Designing a Minibinder for an Anaerolineae Response Regulator

A proline, its side chain looped back onto its own backbone, sits among leucines at the binding site of our target, a response regulator transcription factor from an Anaerolineae bacterium.

Target sequence: MSKVRVILADNESQVRQALHILLDHEMNMLVVGEASDAESLVEQTQISLPDLVLLDWELPGLSPTDPLSTLRSTCPNLQVIALSDWPGGQRQAIKAGANAFVSKVDSPERLLNALHAMDTKIKNS

The starting design, a helical minibinder of 68 residues: EKELKAELEKILEILEEEGGEDSDPFLDELYELLEQYPSDEEYVEAFSNNSWAAKLLVAIAERRAEEQ

This is the structural model for those sequences.
């Protein structure tokens, strides 16, 4: 059974470093690319064809009204966990097409729970 | 904050005490992370200014400690 293939999209290197360790150590998921802005995210998605993106909803260059359409033109089944400092953004993120939302002000356990649910979802094709 | 910096410093102690064991993937990744910073002080400062990243790293370290 192959690992879920993940892109980390956040402009802060400390966030990407911590997420990389978390995915490798706690989730047995494979990081296949990293992006610090929307243009790089589009490029990395085209190169690696990931299953999942952990997407900072405030990522520089991300469209405020249609943030996922370009990614899904390449990867129609791409799963997206939206990450945000703003807990009130959940409804907007889901309406925009994110498959899950995790607040950056909540405990890390919220992210772990979302990752486990996503792992199960992707593997139950 | 003072508590978060203390937790980040405890992570440095894990590497010092358990470093040299090549069978632990957490230590390998922690070592690679620390190499990106010129000093321990710069690692602590960088992560303490990003509280979510620091909390993620602390949670990973705590979960590893529980497994031992």
């Amino acid at each position: 059974m192959s690992k879920v293939r993940v892109i980390l999209a956040d402009n802060e290197s400390q966030v990407r470093q911590a997420l990389h360790i978390l995915l490798d150590h706690e989730m047995n998921m494979l990081v296949v690319g990293e992006a610090s802005d929307a243009e790089s995210l589009v490029e990395q998605t085209q190169i690696s064809l990931p299953d999942l993106v952990l997407l900072d909803w405030e990522l520089p260059g991300l469209s405020p009204t249609d943030p996922l359409s370009t990614l899904r033109s390449t990867c129609p089944n791409l799963q997206v966990i939206a990450l945000s400092d703003w807990p009130g953004g959940q409804r907007q993120a889901i309406k925009a097409g994110a498959n899950a939302f995790v607040s950056k002000v909540d405990s890390p356990e919220r992210l772990l729970n979302a990752l486990h649910a996503m792992d199960t979802k992707i593997k139950n094709s | 904050e003072k508590e978060l910096k203390a937790e980040l410093e405890k992570i440095l102690e894990i590497l010092e005490e358990e470093g040299g064991e090549d069978s632990d993937p957490f230590l390998d990744e922690l070592y690679e992370l620390l190499e990106q910073y010129p000093s321990d002080e710069e690692y602590v400062e960088a992560f303490s200014n990003n509280s979510w990243a620091a909390k993620l790293l602390v949670a990973i370290a705590e979960r590893r400690a529980e497994e031992q």

Every structure and every effect on binding here is computed by a model, with nothing measured. Each design alters the working design, meaning the best so far. Target residues are marked as such, and all others belong to the binder.

1. What does Phe26Ile/Glu29Gly do in helix 2, where Phe26 rests on target Ile21 and His25, and Glu29 meets target Ile21 and the like-charged Asp24? Prediction: It is far inferior by the score. Both new residues only graze the target, although Pro25 reaches target His25. Lost packing, or glycine's tendency to loosen helices, may outweigh any relief from repulsion.

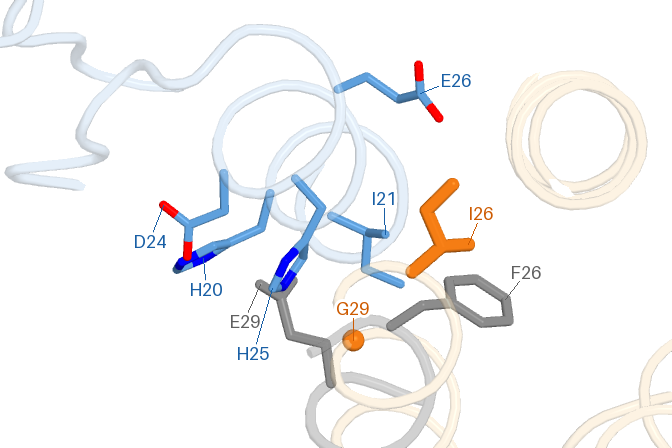
Phe26Ile/Glu29Gly, with old side chains gray, new ones orange, and target residues including Ile21, Asp24 and His25 blue. Each close-up shows one of several predicted models, with close polar atoms joined by dashes; the description keeps to bonds found in a majority of the models.

2. Ala59 in helix 4 touches the proline, target Pro108, so what follows from Ala59Tyr? Prediction: The change is predicted to strengthen binding, and it enters the working design. Tyrosine spans target Pro108, Glu109 and Leu112, probably covering surface that alanine cannot reach. The binder also repositions: Ile11 meets target Ile21, Leu15 meets target Gln17, and Phe26 trades target Ile21 and His25 for target Gln14.

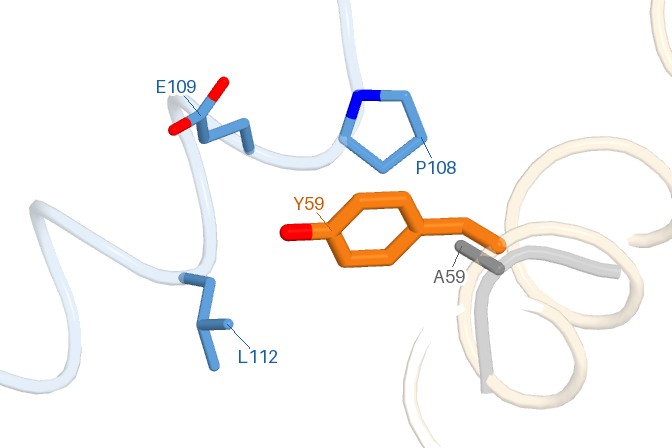
Ala59Tyr beside target Pro108, Glu109 and Leu112.

3. How about Ser23Asp, at a helix 2 serine that just brushes target Gln17? Prediction: This is a predicted loss. Aspartate finds no lasting partner, and the binder shifts, undoing the contacts of Ile11 and Leu15. So marginal a position offers no clear explanation.

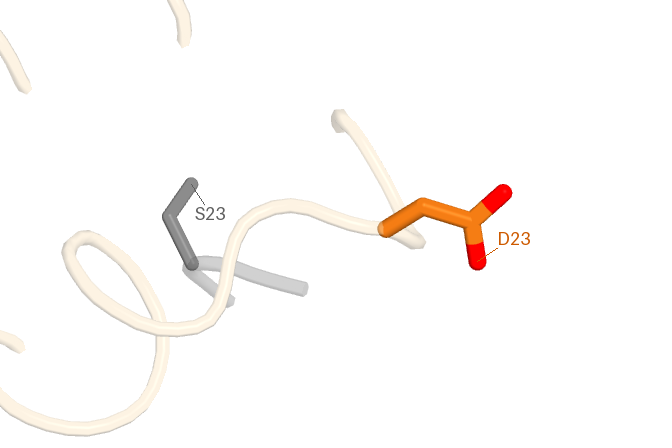
Ser23Asp, with the old binder overlaid on the new pose.

4. Leu56 in helix 4 nestles against target Ala18, Leu19 and Pro108. What would you expect of Leu56Tyr? Prediction: The design is far less likely to bind, by the model. It cannot be placed reliably on the target, which suggests that this nonpolar hollow is too tight for a ring with a polar tip.

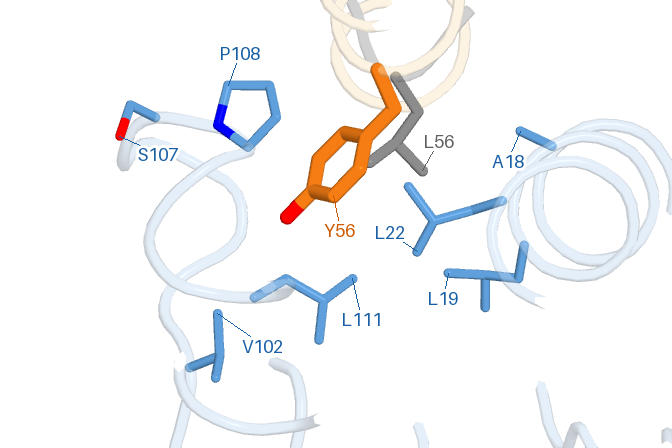
Leu56Tyr among target residues including Ala18, Leu19 and Pro108.

5. What if that change has a partner, in Lys55Tyr/Leu56Tyr? Next to Leu56, Lys55 lies against target Pro108 and hydrogen bonds to the backbone of target Val105. Prediction: The pair is predicted to weaken binding greatly. Again no trustworthy arrangement emerges. Tyr56 alone does as much, so we cannot judge Tyr55.

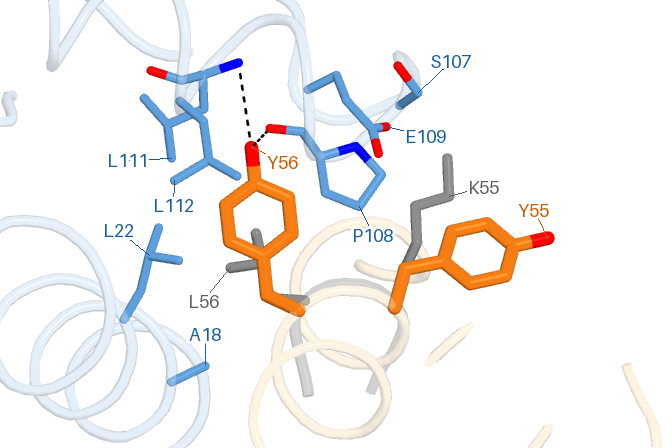
Lys55Tyr/Leu56Tyr near target Ala18, Leu22, Pro108 and Glu109.

6. With Phe26 now leaning on target Gln14, how does Phe26His fare? Prediction: It brings a large predicted loss. Histidine merely skims target His25, while the Ile11 and Leu15 contacts and the Lys55 hydrogen bond give way. A smaller, more polar ring may support this binding orientation poorly.

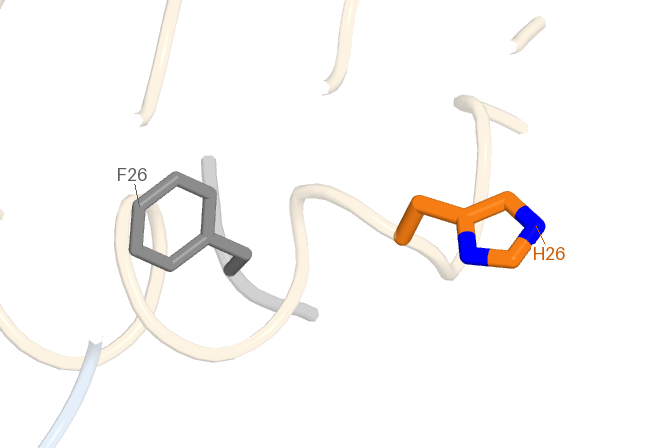
Phe26His, with the old binder laid over the new pose.

7. In helix 4, Leu57 touches target Ala18, and Ile60 touches target Ile21 and Leu22. What comes of Leu57Val/Ile60Trp? Prediction: By the score, the result is far inferior. Valine keeps its partner, and tryptophan adds target His25 and a hydrogen bond to target Glu26, but Lys55 loses its hold. The bulky ring may lever the helix away, though neither change is tested alone.

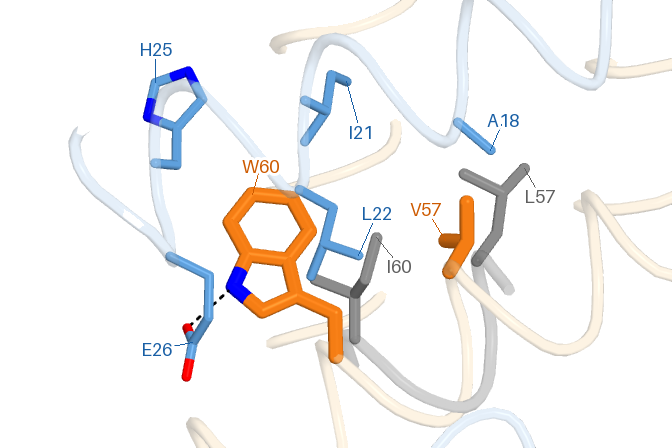
Leu57Val/Ile60Trp with target Ala18, Ile21, Leu22, His25 and Glu26.

8. And Ile60Tyr by itself, at that same contact with target Ile21 and Leu22? Prediction: This is predicted to weaken binding sharply. Tyrosine retains only target Leu22, and Ile11 and Lys55 lose their contacts. An aromatic ring seems a poor fit against this target helix.

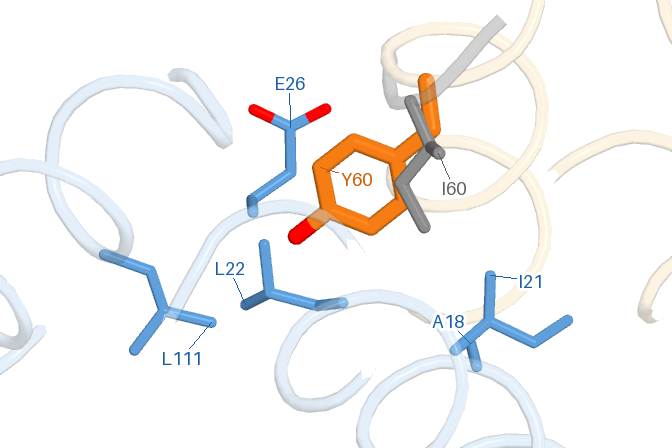
Ile60Tyr near target Ile21, Leu22 and Glu26.

9. Leu15 in helix 1 lies across target Gln17 and Ile21. Where does Leu15Glu take us? Prediction: The binder becomes much less likely to bind, by the model. Glutamate makes no stable contact, Ile11 disengages, and Phe26 returns to its starting partners. A charged group probably cannot replace leucine's nonpolar packing.

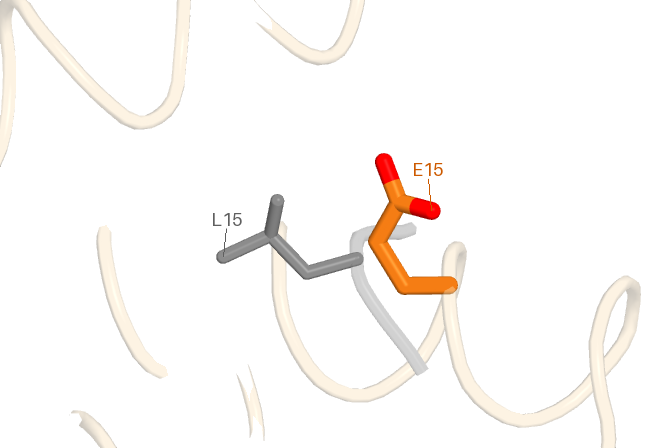
Leu15Glu, with the old binder superimposed on the new pose.

10. Glu67, in the binder's tail, sits near another negative charge, target Glu26. What does Glu67Asp do? Prediction: The predicted loss is large. The shorter aspartate has no lasting contact, and the binder moves, giving up the packing of Ile11 and Leu15. The local contacts do not explain so large an effect.

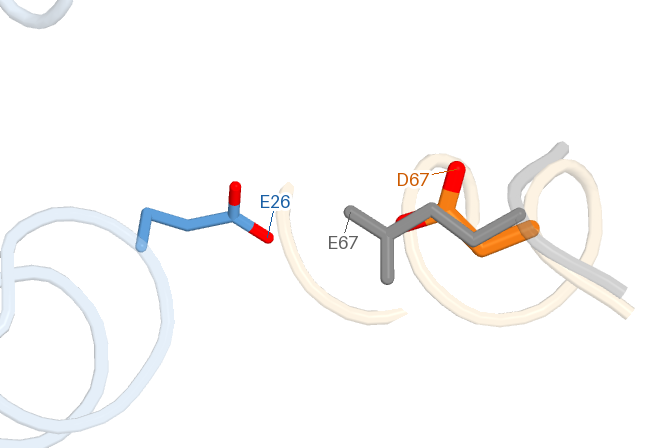
Glu67Asp beside target Glu26.

11. What happens with Ile60Leu, which puts an isomer against target Ile21 and Leu22? Prediction: It is far inferior by the score. Leucine keeps both partners and adds target Glu26, yet the binder shifts and helix 1 loses contacts. Since size is unchanged, shape probably matters: isoleucine branches next to the backbone, leucine one carbon farther out.

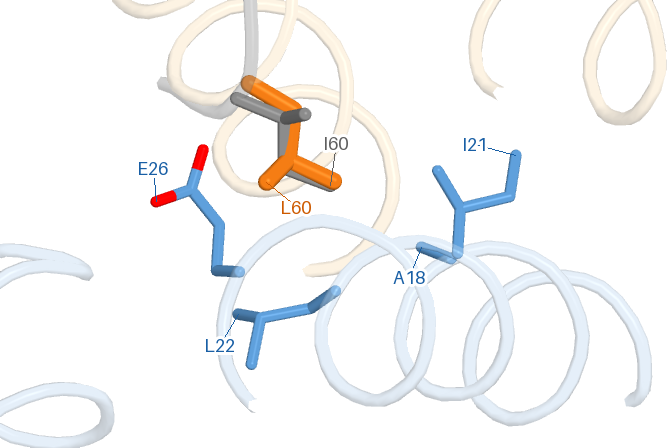
Ile60Leu with target Ala18, Ile21, Leu22 and Glu26.

12. How does helix 1 take Leu15Lys/Gly19Glu, given that Leu15 covers target Gln17 and Ile21, and Gly19 scarcely reaches target Gln17? Prediction: The pair is predicted to weaken binding. Neither new residue settles on the target, and Ile11 comes away. This fits a preference for nonpolar side chains at position 15, although Glu19 may contribute.

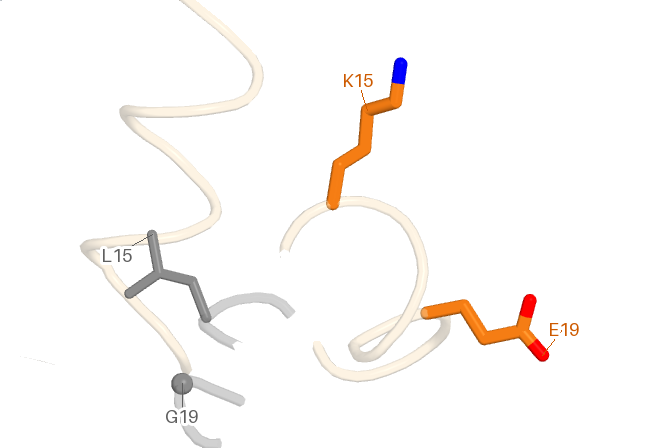
Leu15Lys/Gly19Glu, with the old binder overlaid on the new pose.

13. Ala53 in helix 4 sits against target Gln14 and Val15. What if it changes along with Leu15, the partner of target Gln17 and Ile21, in Leu15Ile/Ala53Phe? Prediction: A large predicted loss follows. The model finds no dependable placement. Crowding by phenylalanine is a plausible cause, but we cannot separate the two changes.

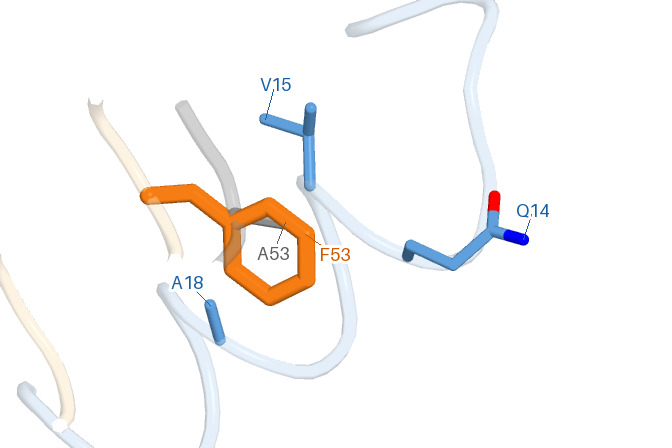
Ala53Phe with target Gln14, Val15 and Ala18.

14. What about Ala53Glu/Tyr59Phe, altering that same alanine and the ring lying on target Pro108, Glu109 and Leu112? Prediction: By the model, this design is far less likely to bind. Both positions keep their partners, but Ile11 and Leu15 lose contacts. The cost could come from confining a charge at position 53, removing the hydroxyl at 59, or both.

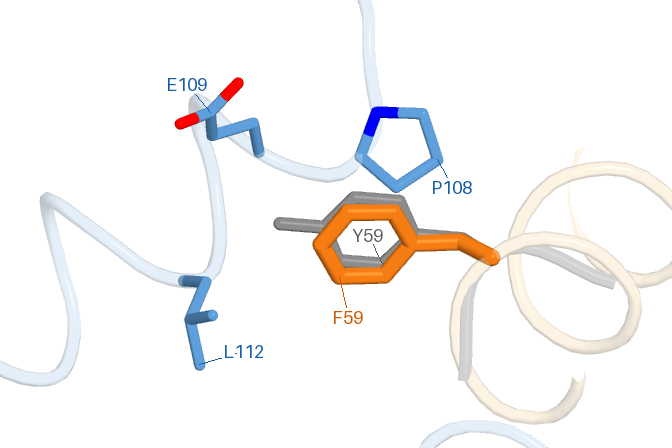
Tyr59Phe against target Pro108, Glu109 and Leu112.

15. Trp52 in helix 4 contacts target Val15, Leu19, Leu83, Lys104 and Leu111, and hydrogen bonds to that lysine's backbone. How does Trp52Thr compare? Prediction: It is inferior by the score. Threonine reaches only target Val15 and Lys104, the hydrogen bond disappears, and the binder shifts. The small side chain presumably leaves a hydrophobic pocket underfilled.

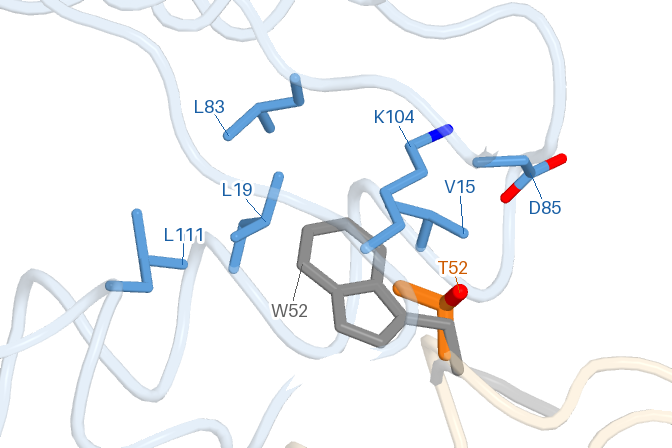
Trp52Thr among target residues including Val15, Leu19, Leu83 and Lys104.

16. What does Phe26Arg make of the helix 2 contact with target Gln14? Prediction: It is predicted to weaken binding severely. Arginine finds no consistent partner, and the binder moves, losing helix 1 contacts and the Lys55 hydrogen bond. Together with the histidine and isoleucine results, this suggests a preference for a large nonpolar ring.

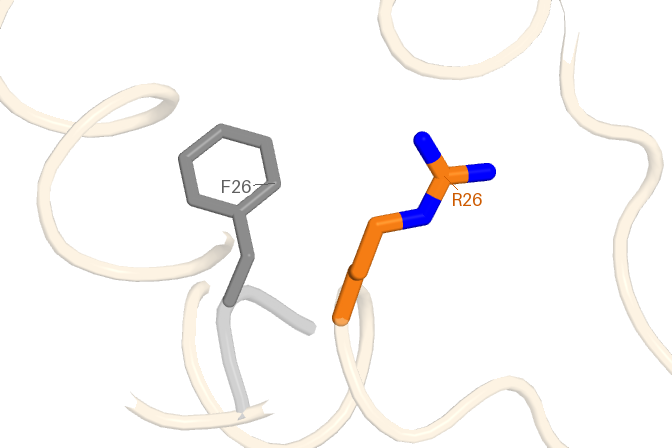
Phe26Arg, with the old binder laid over the new pose.

17. Trp52 occupies the pocket around target Leu19 and Leu83, while Ile60 meets target Ile21 and Leu22. What do you expect from Trp52Thr/Ile60Thr? Prediction: It is about level by the score, so the working design stays. Thr52 again reaches only target Val15 and Lys104, but Thr60 meets target Leu22 and His25, and Tyr59 gains target Leu22. Since Trp52Thr alone is a predicted loss, Thr60 appears to compensate.

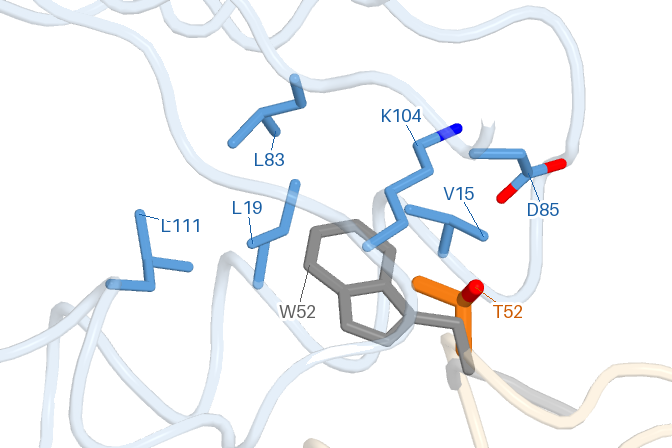
Trp52Thr with target Val15, Leu19, Leu83, Lys104 and Leu111.

18. Pro25 in helix 2 has no regular target partner, and Ile60 still touches target Ile21 and Leu22. How does Pro25Lys/Ile60Thr fare? Prediction: It is superior by the score, and both changes enter the working design. Lys25 stays clear of the target, Thr60 meets target Leu22 and His25, and Tyr59 again gains target Leu22. Threonine, branched like isoleucine but smaller, may let the tyrosine settle closer, though replacing the proline could also help.

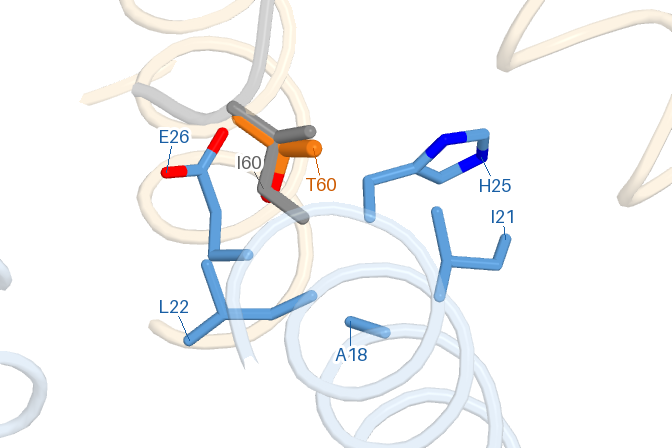
Ile60Thr near target Ile21, Leu22 and His25.

19. In helix 2, Asp22 hardly reaches target Ser13, and Leu33 now has no persistent target contact. What results from Asp22Leu/Leu33Tyr? Prediction: The outcome is a large predicted loss. Neither new residue engages the target, and Leu15 replaces Ile14 against target Ile21. These contacts leave the result unexplained.

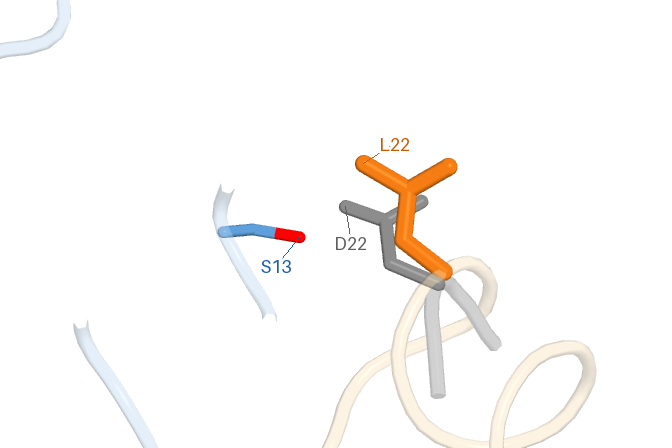
Asp22Leu beside target Ser13.

The best overall is design 18, which carries Pro25Lys/Ala59Tyr/Ile60Thr and is far more likely to bind than the starting design, by the model.

Its sequence: EKELKAELEKILEILEEEGGEDSDKFLDELYELLEQYPSDEEYVEAFSNNSWAAKLLVYTAERRAEEQ

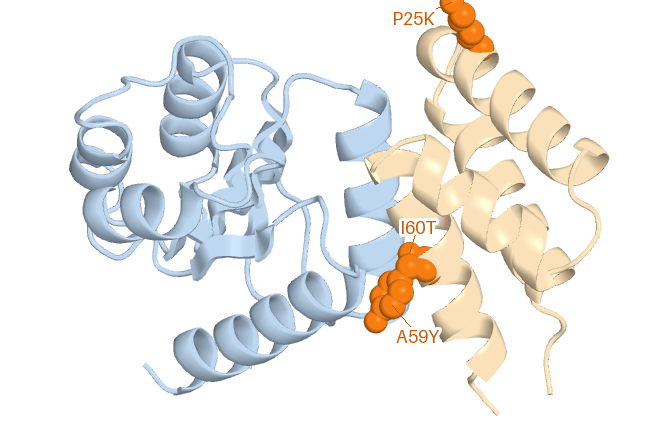
The final complex, with the target pale blue, the binder pale orange, and side chains that differ from the start as orange spheres.

So what does this target want? The predictions favor an interface carried by helix 4, with side chains closely matched to the space available. Large aromatics suit two positions: Trp52 in the pocket of target Val15, Leu19 and Leu83, and Tyr59 across target Leu22, Pro108, Glu109 and Leu112. Leucine suits position 56, a small residue probably suits 53, and position 60 favors a compact side chain branched next to the backbone, with threonine in the best design. Polar contacts line the edges, where Lys55 hydrogen bonds to the backbone of target Lys104 and Val105, Arg63 forms a salt bridge with target Glu26, and Arg64 hydrogen bonds to target His25, although neither arginine is varied here.

The predictions also favor nonpolar support from Ile11, Ile14, Leu15 and Phe26 along target Gln14, Gln17 and Ile21. They disfavor tyrosine at 56, aromatics or leucine at 60, charge at 15, polar replacements at 26, and aspartate at 23 or 67. Many predicted losses strip helix 1 of contacts even when the change lies elsewhere, so the favored designs keep both helix 1 and helix 4 seated on the target.